# Mutational analysis of a minibinder against a VOC family protein

The binder covers a surface of the target formed by several β-strands and the loops beside them, with a mixture of hydrophobic and charged side chains. The target is a VOC family protein from Streptosporangiales, possibly a single domain of it, and the binder is a 75-residue miniprotein. All structures and binding outcomes here are predictions, with no affinity measurement behind them.

Target sequence: MTTTTLASVVFDCADPAALAAFYAKATGWRVGSGDADFAVLEGGPVSVAFQRVEGYRGPGWPDDAKHAHLDLKVADVETATKDLAALGATVPEFQPGGGDWTVLLDPEGHPFCVMSS

Starting binder: SKPIILELKKLDDGRVEAIVREEGDEDEVVVTFNLDVDASIDSIVDEGDHRFVRVLFFDENGNEILSLTFVFKSS

A model of the two together, with the target as the first chain:
Amino acid sequence: MTTTTLASVVFDCADPAALAAFYAKATGWRVGSGDADFAVLEGGPVSVAFQRVEGYRGPGWPDDAKHAHLDLKVADVETATKDLAALGATVPEFQPGGGDWTVLLDPEGHPFCVMSS
Amino acid sequence: SKPIILELKKLDDGRVEAIVREEGDEDEVVVTFNLDVDASIDSIVDEGDHRFVRVLFFDENGNEILSLTFVFKSS
């Protein structure tokens, strides 16, 4: 039986270092190794990494919706939303979660969700 | 609305492909893992022309390691 472990889940982006710093503040996880082209976020149940793609343009919200995005569990959605907005996230108008979860856009405009744990 | 298909496909090199798509559509969203994962659909929410499919991923011990929301939009 071969033992394999997940190295990371990798997201394409324009600025890995800046995006990793944002998500580190959002989650309490830490920025691990990285450079201008690749940054890793450590300390969660899996490592999350950001890979620079030249000319990257992420999914537009809500018009270019076909994608997969992160779900982050928080103690309180309203509080987390305010804190994340202060860190550089934006709160888009289209909110399909009915109050149970909230879509935010990270500093590059990628959608992600916060929901209570 | 169309059923959601969630498939886990083990690749020859030991990776696992999680494929999420609407039944009848050839367009799919794929996430690849370098370990054996199990997965289940946690919720499906339809809002307007958007569909949100939350999928939970579990390691071999049954621990939840990741939650992703797959988004589809009718054209």

In the starting model, the binder's sixth strand pairs with the target strand running from His67 to Asp71. Nearby, binder Phe52 lies against target Trp61, Phe94, Pro96 and Trp101. Each trial applies a mutation to the binder and compares the result with the incumbent, the best design so far.

## Trial 1: V71I

V71I is a probable large impairment to binding. Binder Val71, in the sixth strand, rests against target Ala65 and His67 and pairs with the His67 backbone. With isoleucine, the complex cannot be modelled reliably. The extra methylene may crowd the strand pairing, so the starting design remains the incumbent.

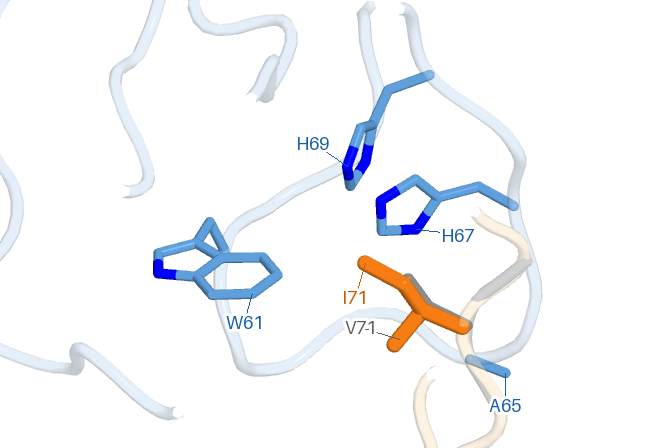
V71I beside target Trp61, Ala65, His67 and His69, with the old side chain gray, the new one orange and target residues blue. Each close-up shows one of several predicted models, with close polar atoms joined by dashes; only those that persist from model to model count as bonds in the text.

## Trial 2: D27E

With D27E, the binder is predicted to be an essentially unchanged partner. Either acid at this loop position touches target Lys66 and forms a salt bridge with it, suggesting that charge matters more than length. Binder Leu66 gains contact with target Val46 to no evident benefit, and Asp27 stays.

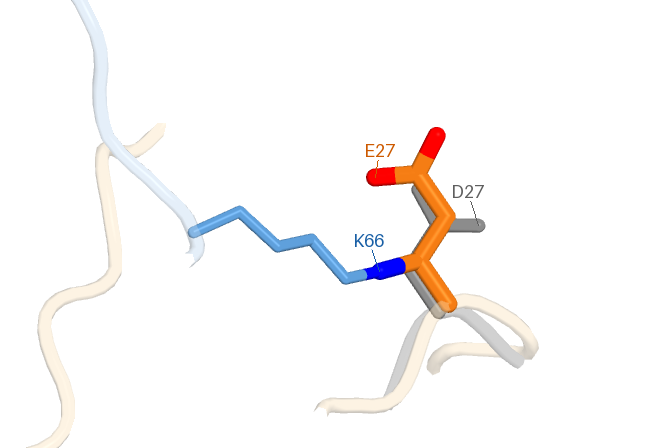
D27E beside target Lys66.

## Trial 3: L68F

The computed consequence of L68F for complex formation is a loss. Binder Leu68 sits in the sixth strand against target Leu70, with a backbone hydrogen bond to Asp71. The phenylalanine variant has no dependable placement on the target, perhaps because a rigid ring fits poorly here. Leucine is retained.

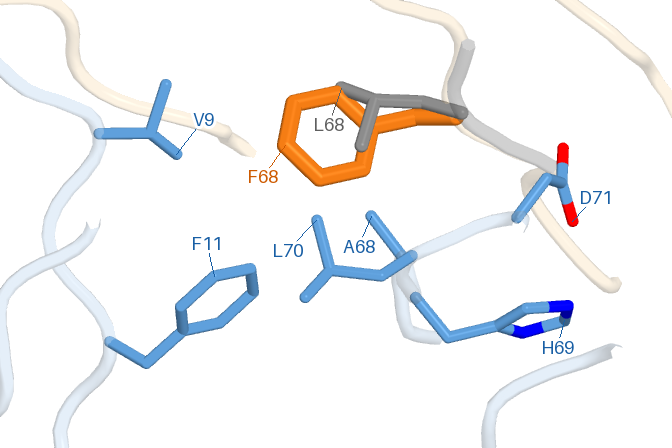
L68F near target Val9, Phe11, Ala68, Leu70 and Asp71.

## Trial 4: E28P

E28P probably makes a much better binder. Binder Glu28, in the loop before the third strand, only grazes target Lys66, and proline makes no persistent contact. The gains lie elsewhere: binder Asp27 forms a backbone hydrogen bond to Lys66, while binder Asn34 meets target Ala7 and pairs with the Ser8 backbone. Proline restricts backbone rotation and may hold the loop and following strand in a favorable position. This variant becomes the incumbent.

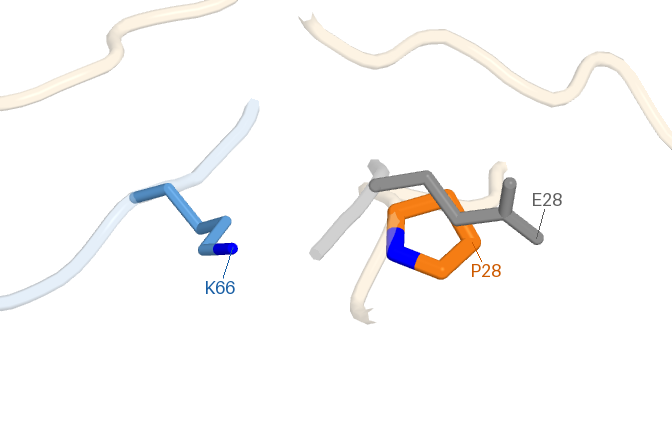
E28P beside target Lys66.

## Trial 5: F33Y

F33Y probably impairs binding severely. Binder Phe33, in the third strand, now only brushes target Ser8 and Val9, as does tyrosine. However, binder Asn34 loses its hydrogen bonds to the Ala7 and Ser8 backbone, and binder Leu35 leaves Ser8. New contacts from binder His50 and Lys73 to target Asp63 and Asp64, respectively, do not compensate. The added hydroxyl may disturb the seating of the strand, and the mutation is dropped.

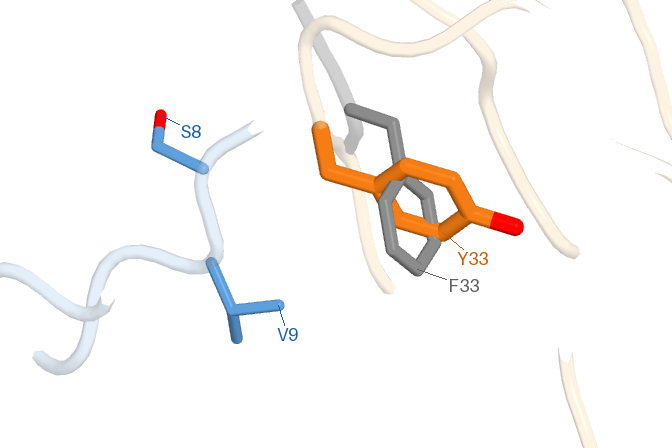
F33Y beside target Ser8 and Val9.

## Trial 6: R54N

Given R54N, the target is expected to find the binder a looser partner. Binder Arg54, in the fifth strand, lies against target Asp71 and Met115 and forms a salt bridge with Asp71. The shorter, neutral asparagine offers only hydrogen bonding to Asp71. Binder Asn34 also loses its bonds to target Ala7 and Ser8, and Leu35 its Ser8 contact, so the cost may not be purely local. Arginine stays.

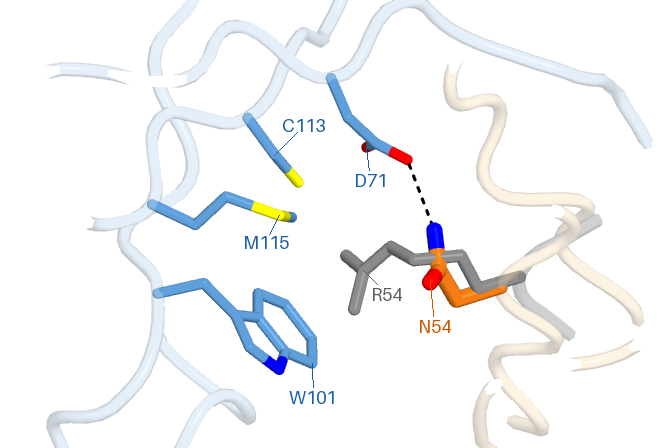
R54N near target Asp71, Trp101, Cys113 and Met115.

## Trial 7: F33D

For F33D, the predicted effect on complex formation is a large loss. Aspartate skims target Leu6 and Ser8, where phenylalanine skims Ser8 and Val9. As with tyrosine, binder Asn34 and Leu35 lose interactions with Ala7 and Ser8, although binder Ile65 and Leu66 reach target Leu6 and Val9, respectively. A polar group again seems to unsettle this strand, and the incumbent stands.

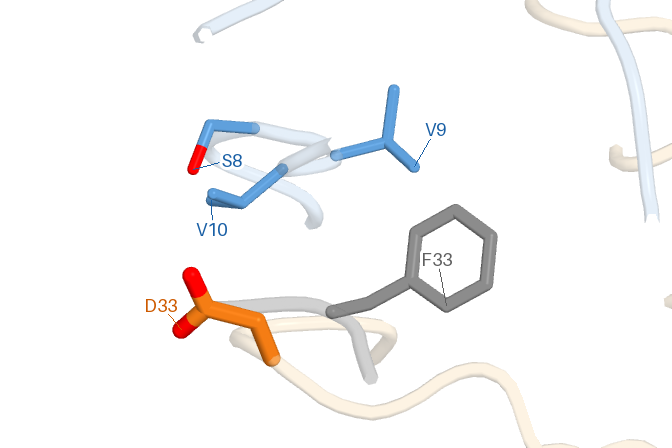
F33D near target Ser8, Val9 and Val10.

## Trial 8: L35V

L35V is probably neutral for binding. Both side chains touch target Ser8 from the loop after the third strand, so leucine's extra length appears to add little. Binder Arg54 gains contact with target Trp101, but the mutation is not carried forward.

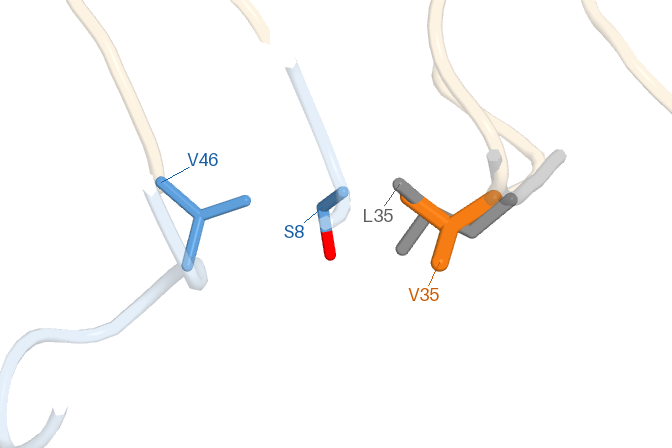
L35V near target Ser8 and Val46.

## Trial 9: F33S

F33S is a probable major setback for binding. Serine keeps only a faint contact with target Ser8, and binder Asn34 again loses its backbone pairing with that residue, though binder Leu66 reaches target Val9. Tyrosine, aspartate and serine differ in size, but all add polarity and all break this pairing. Phe33, which is retained, may therefore position the strand through hydrophobic packing, possibly within the binder itself.

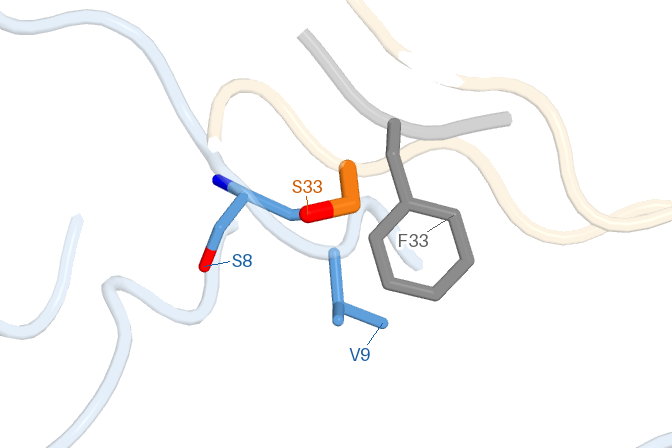
F33S beside target Ser8 and Val9.

## Trial 10: F70L

Carrying F70L, the binder is predicted to be a far looser partner. Binder Phe70 covers target Ala68 from the sixth strand, and the leucine variant yields no trustworthy model of the complex. The small alanine may leave a space that the ring fills better, though the cause remains uncertain. Phe70 is kept.

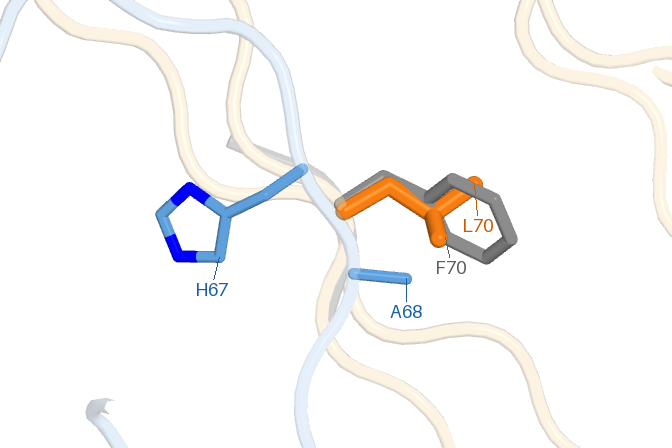
F70L beside target His67 and Ala68.

## Trial 11: L35G

L35G brings a computed gain in complex formation. Glycine gives up leucine's contact with target Ser8 and lies only lightly against Ala7. Binder Thr32 now pairs with the target Val10 backbone, binder Asn34 trades its Ala7 contacts for further hydrogen bonding to Ser8, and binder His50 bonds to target Asp64. Binder Glu47 loses contact with target Phe94.

Since valine makes no difference here, the benefit may come from glycine's backbone freedom or lack of bulk, which could let the third strand pair more fully. E28P/L35G becomes the incumbent.

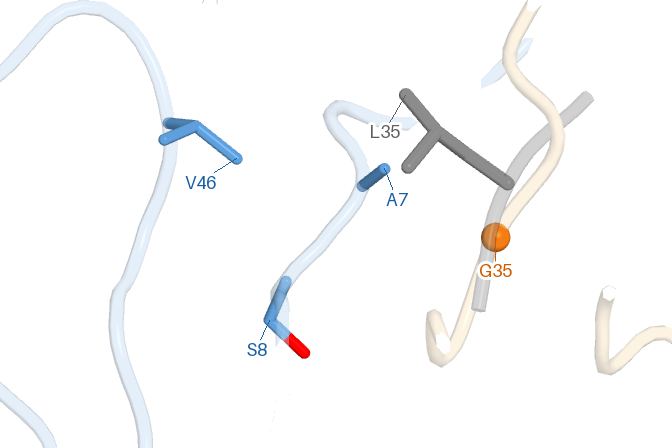
L35G near target Ala7, Ser8 and Val46.

## Trial 12: N34V

N34V probably leaves the binder about as good as before. Valine at this loop position loses asparagine's additional hydrogen bonding to target Ser8 but preserves the backbone pairing. The main chain thus appears to supply the useful interaction. Asn34 remains.

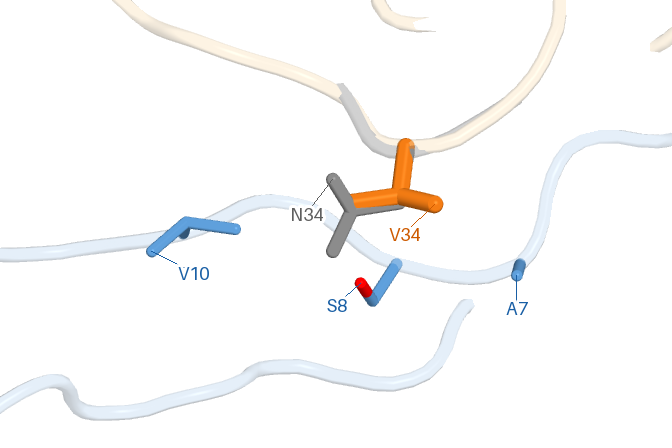
N34V near target Ala7, Ser8 and Val10.

## Trial 13: I65M

I65M is a probable impairment to binding. Both residues contact target Pro45 and Val46 from the sixth strand. Elsewhere, binder His50 shifts its hydrogen bond from target Asp64 to the Pro62 backbone, and binder Lys73 loses its salt bridge with target Asp63. The local contacts do not explain this, although β-branched isoleucine may steady the strand better than flexible methionine. The incumbent is unchanged.

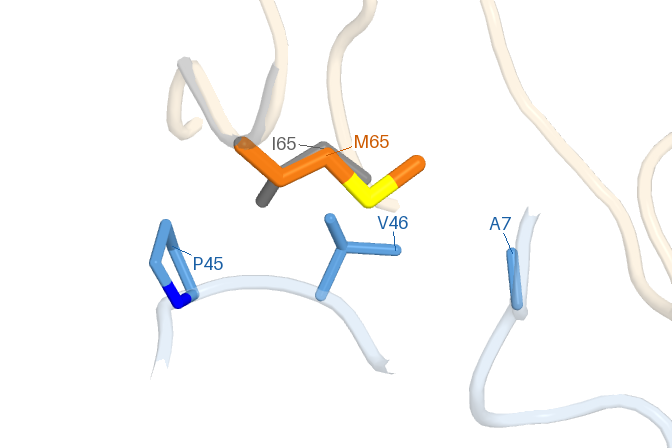
I65M near target Ala7, Pro45 and Val46.

## Trial 14: D25W

With D25W, the target is expected to find the binder a much looser partner. Binder Asp25 forms a salt bridge from its loop to target Lys66, whereas tryptophan finds no lasting contact. The binder also loses the bonds from Thr32 to target Val10, His50 to target Asp64, and Lys73 to target Asp63. His50 moves to target Pro62 and binder Glu47 regains target Phe94, without making up the deficit. Lost charge and added bulk could both contribute, and Asp25 stays.

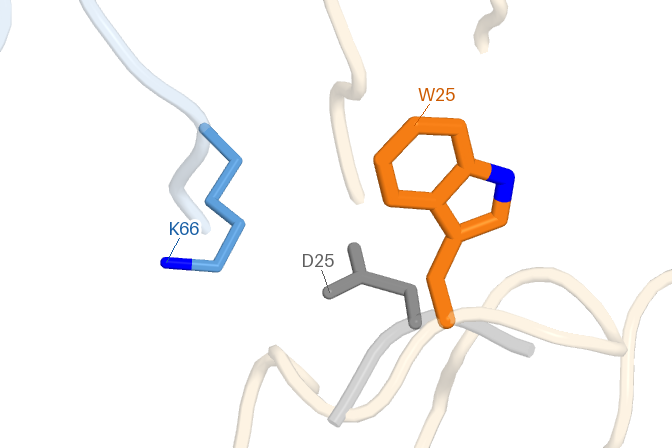
D25W beside target Lys66.

## Trial 15: E60K

E60K makes no appreciable difference to predicted complex formation. Binder Glu60 touches target Thr4 from a loop, while lysine does not consistently reach the target. Tolerance of a charge reversal suggests that this contact is peripheral. The mutation is not adopted.

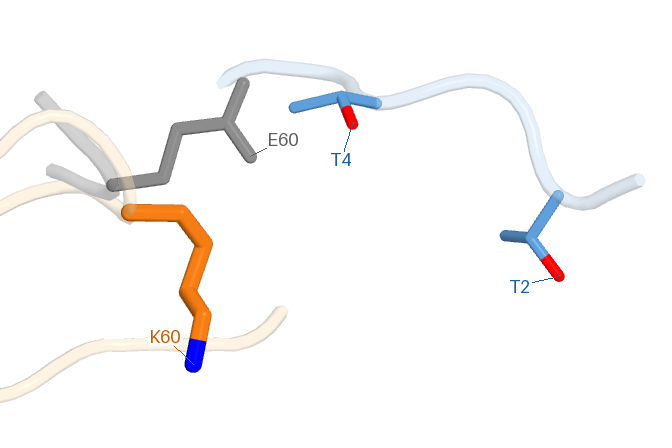
E60K near target Thr2 and Thr4.

## Trial 16: V29R

V29R probably makes a much worse binder. Binder Val29, in the third strand, nestles against target Lys66, His67 and Ala68. With arginine, no binding arrangement is modelled with confidence. A long, positive side chain plausibly crowds this site and is repelled by Lys66, so valine is kept.

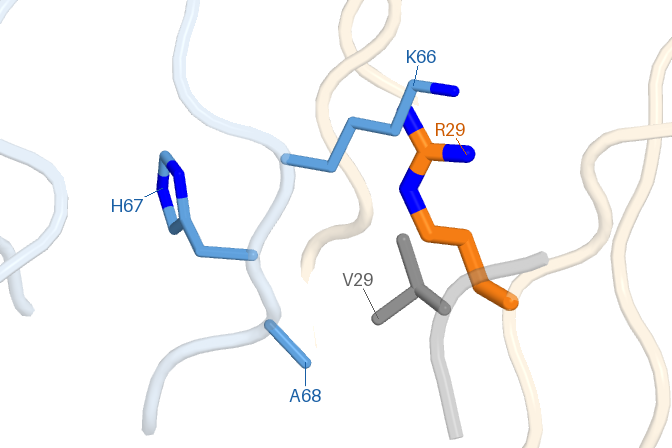
V29R beside target Lys66, His67 and Ala68.

## Final design

The best design overall is E28P/L35G. It is predicted to bind far better than the starting design, and its interface is modelled with confidence.

Final binder: SKPIILELKKLDDGRVEAIVREEGDEDPVVVTFNGDVDASIDSIVDEGDHRFVRVLFFDENGNEILSLTFVFKSS

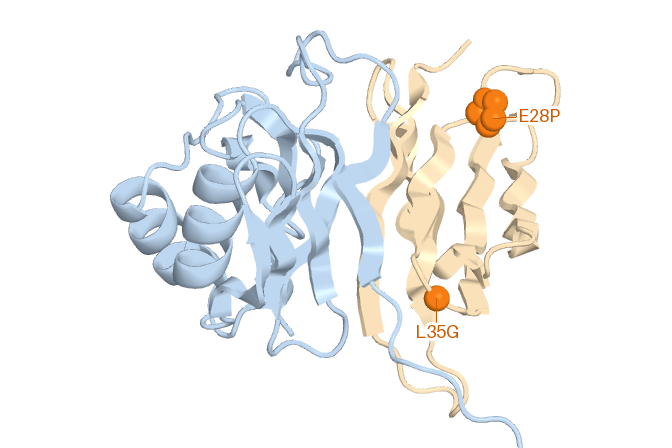
The final complex, with the target pale blue, the binder pale orange and the side chains changed from the start as orange spheres.

## What the predictions favor

The predictions favor a binder that pairs with two target strands. Binder Ser67, Thr69 and Val71 bond to the backbone of target Asp71, His69 and His67, respectively, while binder Thr32 and Asn34 pair with target Val10 and Ser8. Proline at binder position 28 and glycine at 35 appear to support this arrangement through backbone shape, with little direct contact.

The adjoining hydrophobic positions appear to need a close fit. The binder does best with valine at 29 and 71, phenylalanine at 33 and 70, isoleucine at 65 and leucine at 68. Binder Phe52 remains against target Trp61, Pro96 and Trp101, but is untested.

Near target Lys66, the models favor acids: aspartate at binder position 25 and either aspartate or glutamate at 27. Arginine is preferred to asparagine at 54, although in the final model it lies near the like-charged target Lys73 and no longer bridges to Asp71. Binder positions 34 and 60 tolerate the replacements tried.

The predictions argue against polar groups at binder position 33, bulky or positive replacements beside target Lys66, and even conservative changes to the hydrophobic residues tested along the sixth strand.